# A minibinder against Immunity protein 35

The starting design was a 93-residue minibinder directed at Immunity protein 35 of a polymorphic toxin system from Rhizobiaceae. All structures here were computed, and every verdict on binding is a prediction drawn from them, not a measurement.

Target sequence: MDLIAEKLIGKELREIQHKAKYDTMIIFEDGSITAWTDVKVSISFGDDPVIVRDVVWSGEWFTILFNEGEIRVSRIPTSTNPECFIYGSIGQPTLMIVDRGEE

Starting design: GEEEGEEVSEEEVRRLAREARRVEGRPLRFTYFTRRREPITIEIIDPERLTLIFHYPDGRTERIPFSELDEITRERSMLRILASFLRNILRRR

A model of the two together, with the target as the first chain:
Amino acid sequence: MDLIAEKLIGKELREIQHKAKYDTMIIFEDGSITAWTDVKVSISFGDDPVIVRDVVWSGEWFTILFNEGEIRVSRIPTSTNPECFIYGSIGQPTLMIVDRGEE
Amino acid sequence: GEEEGEEVSEEEVRRLAREARRVEGRPLRFTYFTRRREPITIEIIDPERLTLIFHYPDGRTERIPFSELDEITRERSMLRILASFLRNILRRR
């Protein structure tokens, strides 16, 4: 049912690129999320891999839960960007999943 | 301010599309899903003009040259989506 959960659960977080307040790329082993809304990161990288355990949707947040820590992506679009974030897979580049904060 | 990242220009998307077309033997096509699973398939049929074909779930198709997108926000959104797709194709290298 949840396409993003299917793509993210079990995947290793590799990198977070903060290019601007509303331009964050979250890079996983075989895909990425580009976010154009507020992103809050509560991750401590250590010796162990940071692995996605679950994702949680609310009206205002998309939350990625890791074995330790979380990343929250706002589902409130900015005035200039109707999309909140987009997921793209490296292995299946023809598949893109978009959140616009509707619903 | 530092609120938004660099805008993706139409010229940048055309450059990415030409490069992707050169390395990718298949049509430049992706399926765009929302959380509600209402897929739209978008194909770039002309990198030079960024002519797009939209395939809607009800079977309708719509051919739109990029120059005919008339909302600035929608236009900027499409450029970012196209760039993300094209960069993913090229990143496989």

The binder laid its first strand alongside a target strand, with binder Thr31 and Phe33 forming backbone hydrogen bonds to target Thr94, Met96 and Val98. Its second helix ran across target Pro82, Ile86 and Pro93. Near its N-terminus, an acidic loop reached target Tyr22 and Thr80. Each trial edited the working design, the best one found up to that point, and was compared with it.

## Trial 1: Glu4Gln

Glu4Gln left predicted binding about the same, and the starting design was kept. In the binder's N-terminal loop, glutamate and glutamine both hydrogen-bonded to target Thr80. A hydroxyl can pair with an amide as well as a carboxylate, so the charge appeared dispensable.

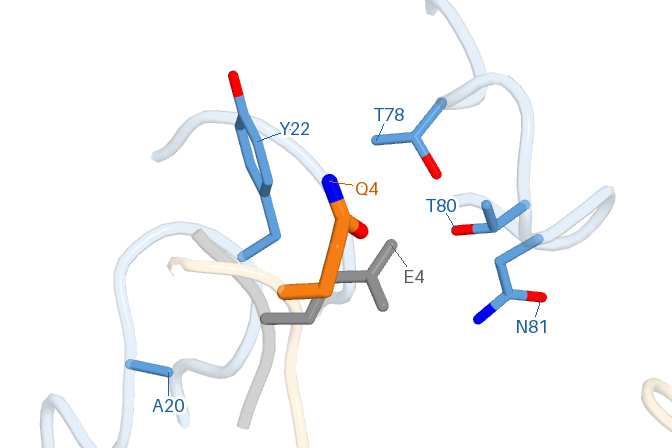
Glu4Gln, with the old side chain in gray, the new one in orange and target residues, including Tyr22 and Thr80, in blue. The close-ups each come from a single predicted structure, whose polar contacts are dashed; the description keeps to bonds found in a majority of the models.

## Trial 2: Tyr32His

Tyr32His performed on a par with the working design in silico and was not adopted. On the binder's first strand, tyrosine had rested against target Val98 and hydrogen-bonded to target Glu83 and Arg100. Histidine kept all but the Glu83 bond, while binder Arg37 lost touch with target Leu3. A smaller polar ring seemed sufficient.

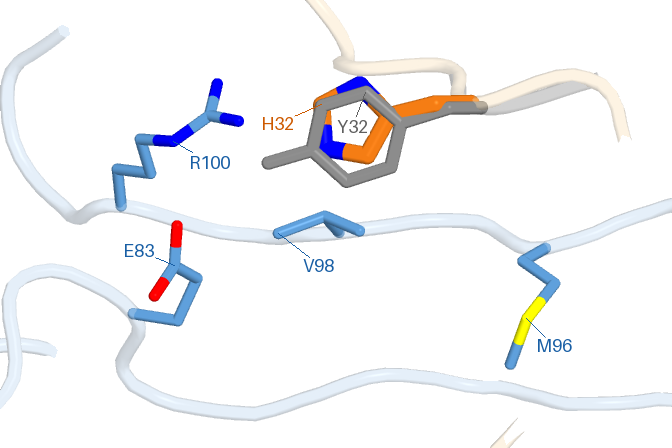
Tyr32His beside target Glu83, Val98 and Arg100.

## Trial 3: Phe30Val

Phe30Val gave a poorer predicted binder. The phenylalanine, on the first strand, had lain against target Thr94 and Met96, and the variant could not be placed reliably on the target. Valine suits a strand, but it was probably too short to cover the same surface.

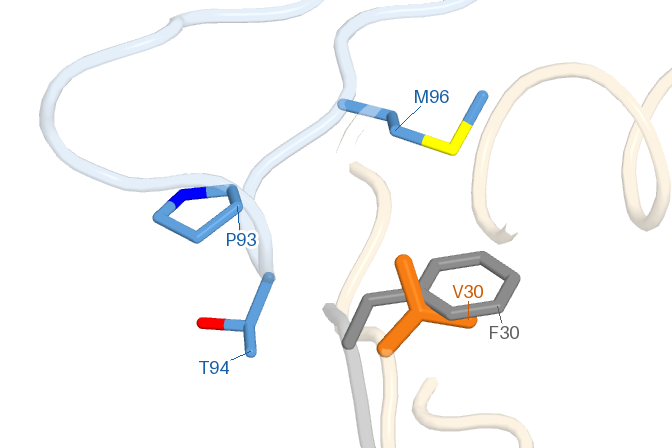
Phe30Val with target Pro93, Thr94 and Met96.

## Trial 4: Ser77Glu

With Ser77Glu, the design was expected to be a weaker binder. This serine in the second helix had sat against target Pro82 and hydrogen-bonded to target Glu83. No dependable arrangement emerged for the variant, but replacing a small hydrogen-bond donor with a longer acid plausibly brought crowding and repulsion from Glu83.

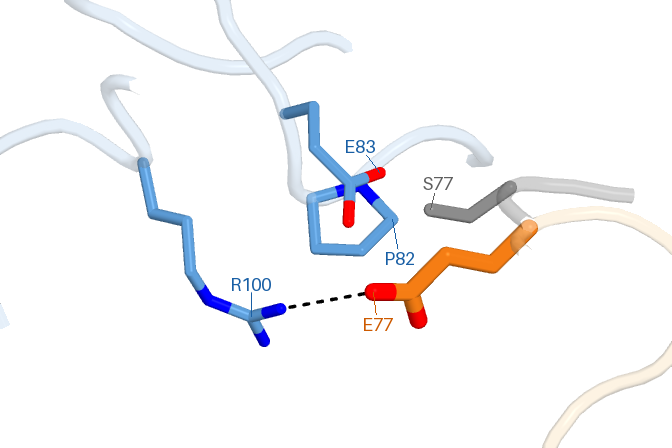
Ser77Glu near target Pro82, Glu83 and Arg100.

## Trial 5: Phe85Leu

Phe85Leu underperformed in silico. From the second helix, the phenylalanine had met a nonpolar patch formed by target Pro93 and Met96. With leucine, the binder's position was uncertain. Hydrophobicity alone seemed insufficient, perhaps because a broad, flat ring fits proline and methionine better than a branched chain does.

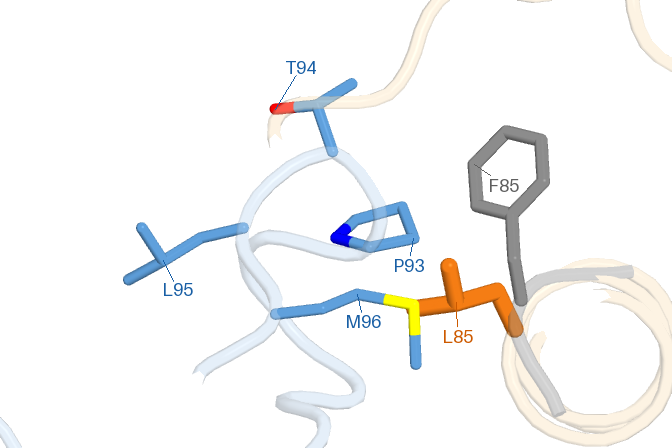
Phe85Leu, overlaid on the earlier design's pose, with target Pro93, Thr94, Leu95 and Met96.

## Trial 6: Glu4Ala

Glu4Ala made no appreciable difference to predicted binding and was set aside. Alanine gave up the hydrogen bond to target Thr80 and only grazed target Ala20 and Tyr22. Contacts from binder Arg37 to target Leu3 and from binder Arg92 to target Ile90 also disappeared, suggesting that none of these interactions bore much weight.

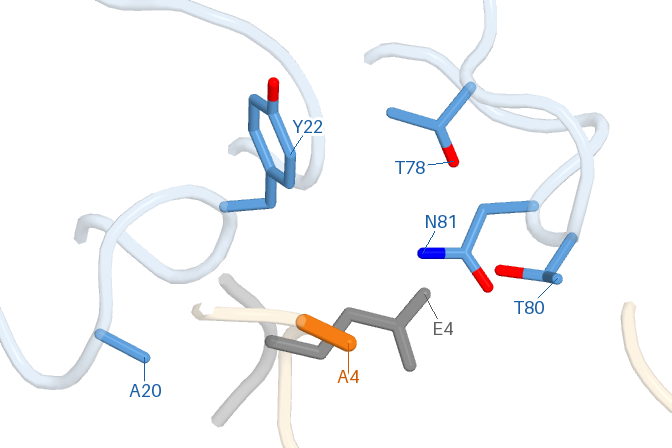
Glu4Ala with target Ala20, Tyr22 and Thr80.

## Trial 7: Glu6Lys

The Glu6Lys variant was a poorer predicted binder. The glutamate, in the N-terminal loop, had made only marginal contact with target Asp23, yet the variant had no well-defined placement. The contacts did not explain this result, since a lysine near an aspartate would ordinarily look favorable.

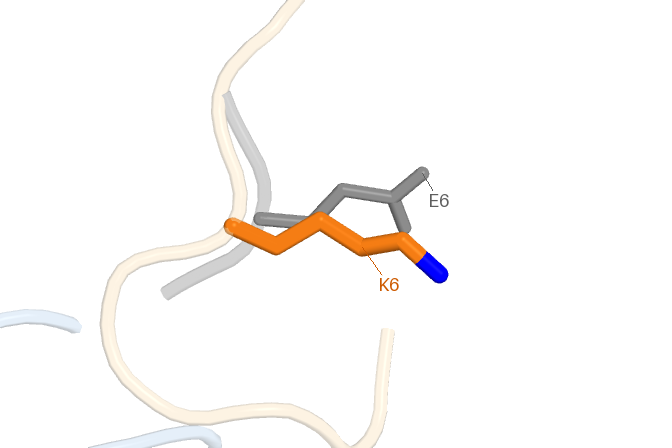
Glu6Lys, overlaid on the earlier design's pose, with no target residue near enough to be drawn.

## Trial 8: Glu4Thr

Glu4Thr was expected to bind about as well as the working design, which stayed in place. Threonine brushed target Ala20 and Thr80 without retaining the hydrogen bond. Together with glutamine and alanine, it marked this loop position as tolerant of varied chemistry.

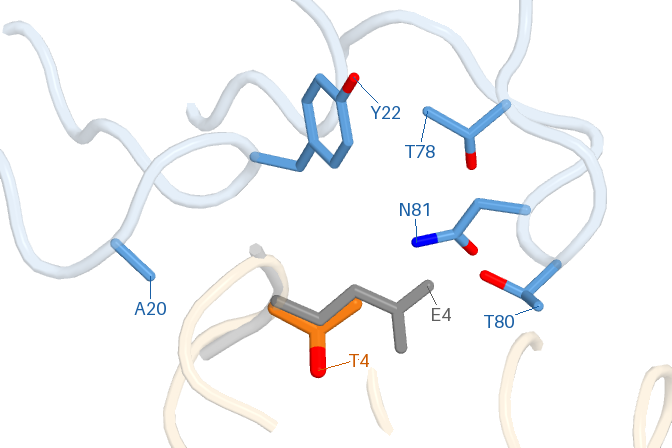
Glu4Thr near target Ala20, Thr78 and Thr80.

## Trial 9: Glu3Leu

Glu3Leu yielded a comparable predicted binder and was not retained. Glutamate had leaned on target Tyr22 and shared a backbone hydrogen bond with it, and leucine extended both kinds of contact to target Lys21. The added contact brought no evident benefit, possibly because a terminal loop is costly to hold still.

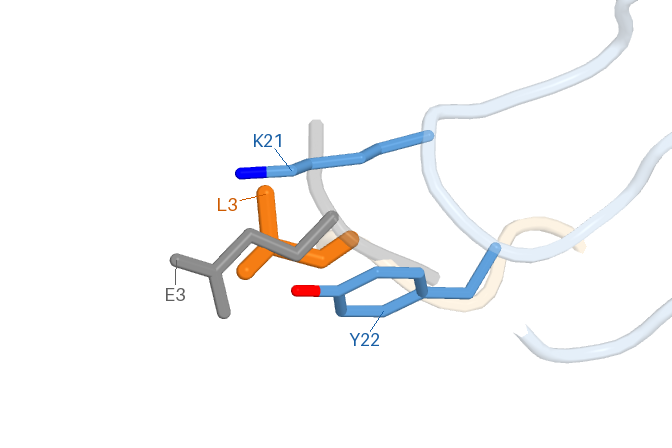
Glu3Leu beside target Lys21 and Tyr22.

## Trial 10: Phe33Pro

Phe33Pro was expected to make a weaker binder. On the first strand, phenylalanine had touched target Leu3, Leu95 and Ile97 while its backbone paired with target Met96 and Val98. The variant could not be positioned with confidence. Proline lacks an amide hydrogen and restricts the backbone, so it probably disrupted the pairing.

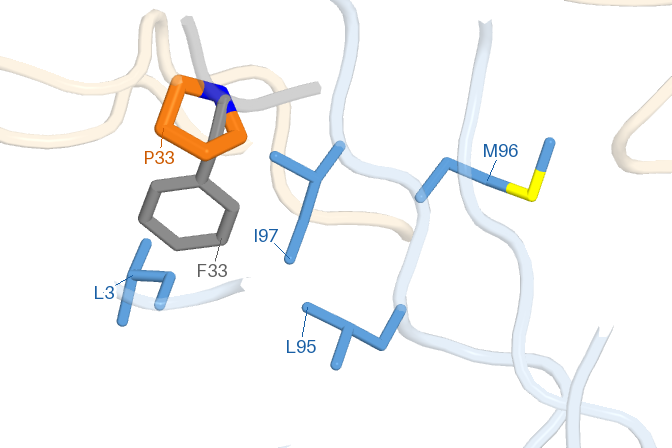
Phe33Pro with target Leu3, Leu95, Met96 and Ile97.

## Trial 11: Glu2Tyr

After Glu2Tyr, predicted binding was essentially unchanged, and the edit was dropped. Old and new residues alike only skimmed target Ala20 and Lys21. At the tip of the binder's chain, the aromatic ring apparently found no surface to settle on.

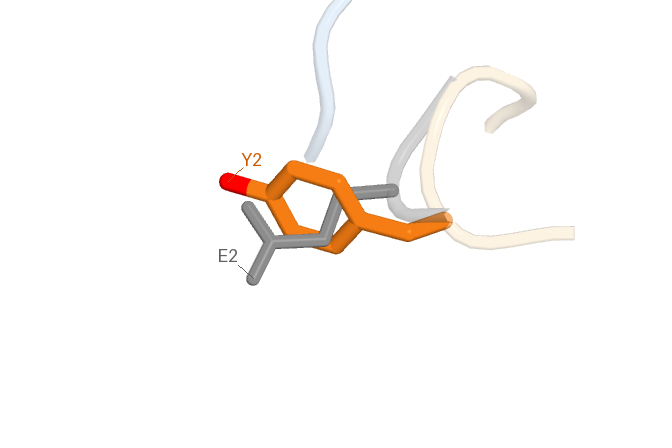
Glu2Tyr, with no target residue within drawing distance.

## Trial 12: Arg80Gln

Arg80Gln underperformed the working design in silico. The arginine, in the second helix, had lain against target Trp36 and hydrogen-bonded to target Asn81, and its replacement left the binding arrangement unresolved. Glutamine can form hydrogen bonds, but it lacks the reach and positive charge that may have suited the tryptophan ring.

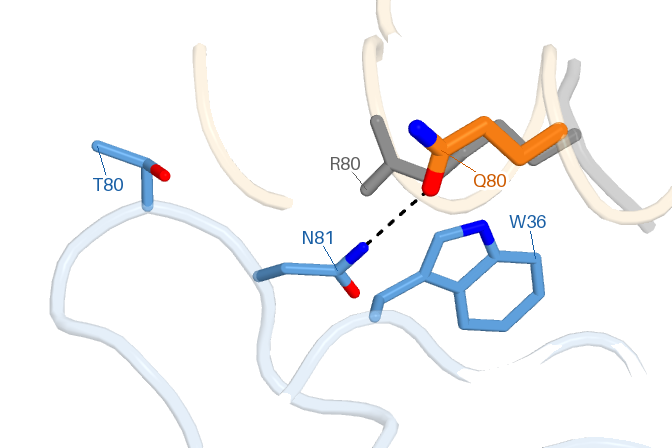
Arg80Gln beside target Trp36, Thr80 and Asn81.

## Trial 13: Phe33Val

Phe33Val produced a far better predicted binder and became the working design. Valine preserved the backbone bonds to target Met96 and Val98 and the nonpolar contacts with target Leu95 and Ile97. Neither it nor binder Arg37 now reached target Leu3. Elsewhere, binder Thr31 gained contact with target Leu95, and binder Asn88 met target Ser89 and formed a backbone hydrogen bond with target Gly91.

Unlike proline, valine retains the amide hydrogen used in strand pairing. Removing the bulky ring may have let both strand and helix seat more closely.

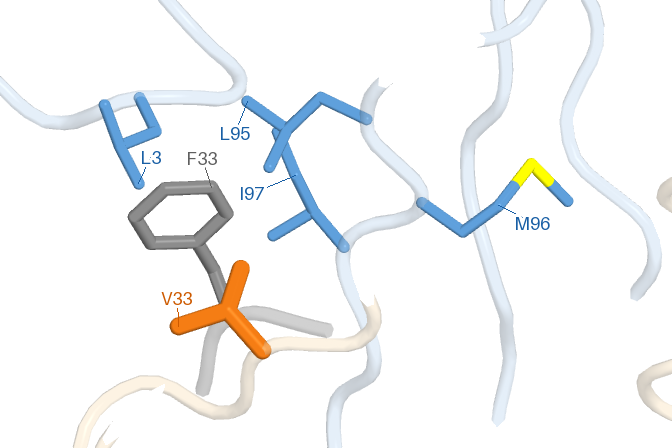
Phe33Val among target Leu3, Leu95, Met96 and Ile97.

## Trial 14: Asn88Ala

Asn88Ala, made on the new working design, gave a poorer predicted binder and was discarded. Near the end of the second helix, asparagine had hydrogen-bonded to target Ser32, touched target Ser89 and Pro93, and made the backbone bond to target Gly91. Alanine kept only a faint contact with Pro93.

Binder Ile81 gained contact with target Met96, but binder Arg26 lost its hold on target Gln92, and binder Val33 parted from target Leu95. The asparagine's amide therefore seemed to help position the wider interface.

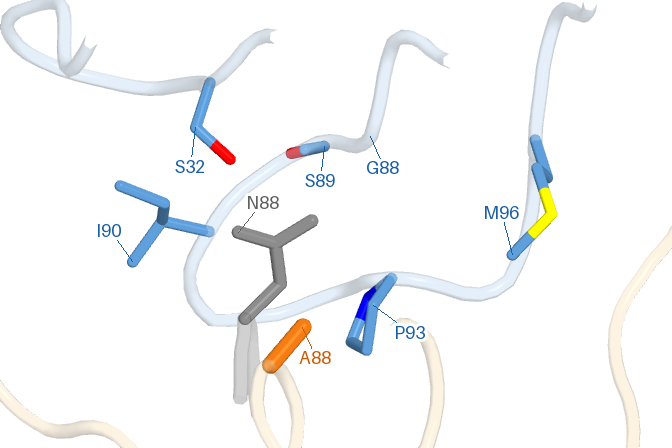
Asn88Ala with target Ser32, Ser89 and Pro93.

## Trial 15: Thr31Tyr

With Thr31Tyr, the design was expected to be a much weaker binder. Threonine had paired through its backbone with target Thr94 and Met96 and rested against target Leu95. The variant found no reliable fit. A compact, β-branched residue suits this strand, and the large ring may have obstructed the close approach needed for pairing.

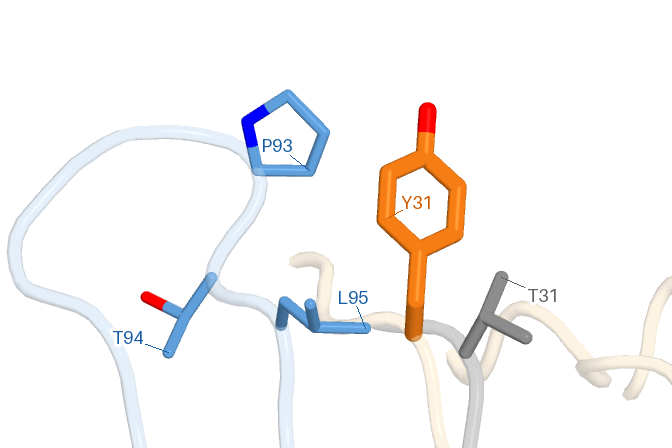
Thr31Tyr beside target Pro93, Thr94 and Leu95.

## Trial 16: Val33Ala

Val33Ala roughly matched the working design in silico, so valine stayed. Alanine held the backbone bonds to target Met96 and Val98 but lost the contacts with target Leu95 and Ile97, and binder Arg80 lost its hydrogen bond to target Asn81. Across the residues tried here, intact pairing and modest size appeared to matter more than nonpolar contact.

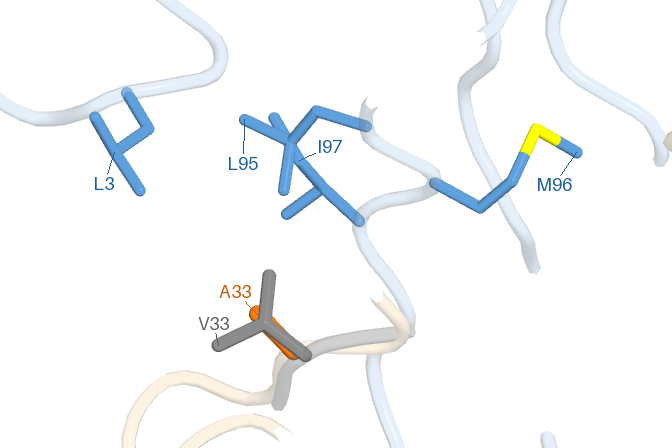
Val33Ala with target Leu3, Leu95, Met96 and Ile97.

## Trial 17: Thr34Ser

Thr34Ser outperformed the working design in silico by a wide margin and was carried forward. In the loop just after the binder's first strand, threonine had pressed against target Val98, which serine only grazed. Binder Arg36 gained a hydrogen bond to the backbone of target Glu103, while binder Val33 lost contact with target Ile97. Removing a methyl group may have freed the loop to turn toward Glu103, although the contacts only partly explained so large a gain.

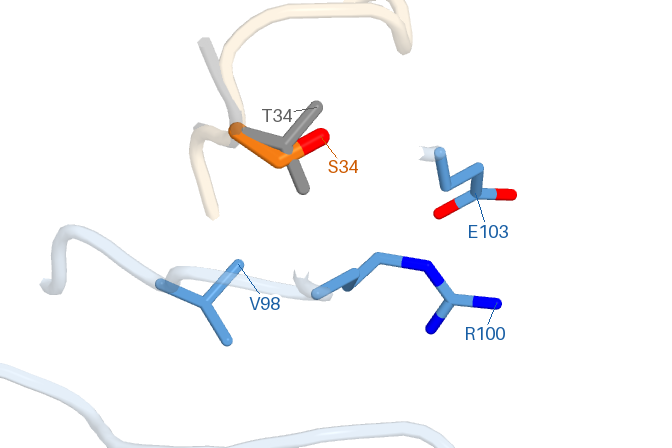
Thr34Ser near target Val98, Arg100 and Glu103.

## The design with Phe33Val and Thr34Ser

The best design overall carried Phe33Val and Thr34Ser. It was a far better predicted binder than the starting design, and its interface was modelled with confidence.

Final design: GEEEGEEVSEEEVRRLAREARRVEGRPLRFTYVSRRREPITIEIIDPERLTLIFHYPDGRTERIPFSELDEITRERSMLRILASFLRNILRRR

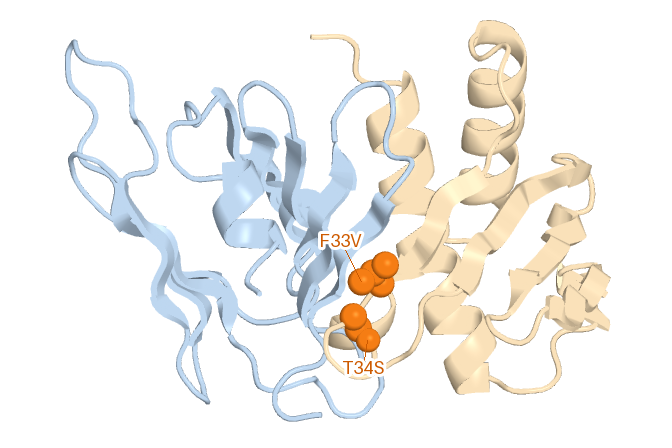
The final complex, with the target in pale blue, the binder in pale orange and the side chains from Phe33Val and Thr34Ser as orange spheres.

## What this target wants from a binder

The predictions favored a binder strand that paired without obstruction along target Thr94 to Val98. On the binder, that meant a large aromatic side chain at position 30, compact threonine at 31, a polar ring at 32, valine or alanine at 33, and serine at 34 as the chain entered the loop.

On the binder's helix, they favored small, polar Ser77 beside target Glu83, long, cationic Arg80 against target Trp36, aromatic Phe85 over target Pro93 and Met96, and the amide of Asn88 near target Ser32. Each preference rested on a comparison with a single alternative.

Binder positions 2 to 4 tolerated the edits tried but offered no predicted gain. The predictions argued against proline in the paired strand, bulky rings at binder positions 31 and 33, an acid at 77, lysine at 6, and trimming the side chains at 30, 80, 85 or 88.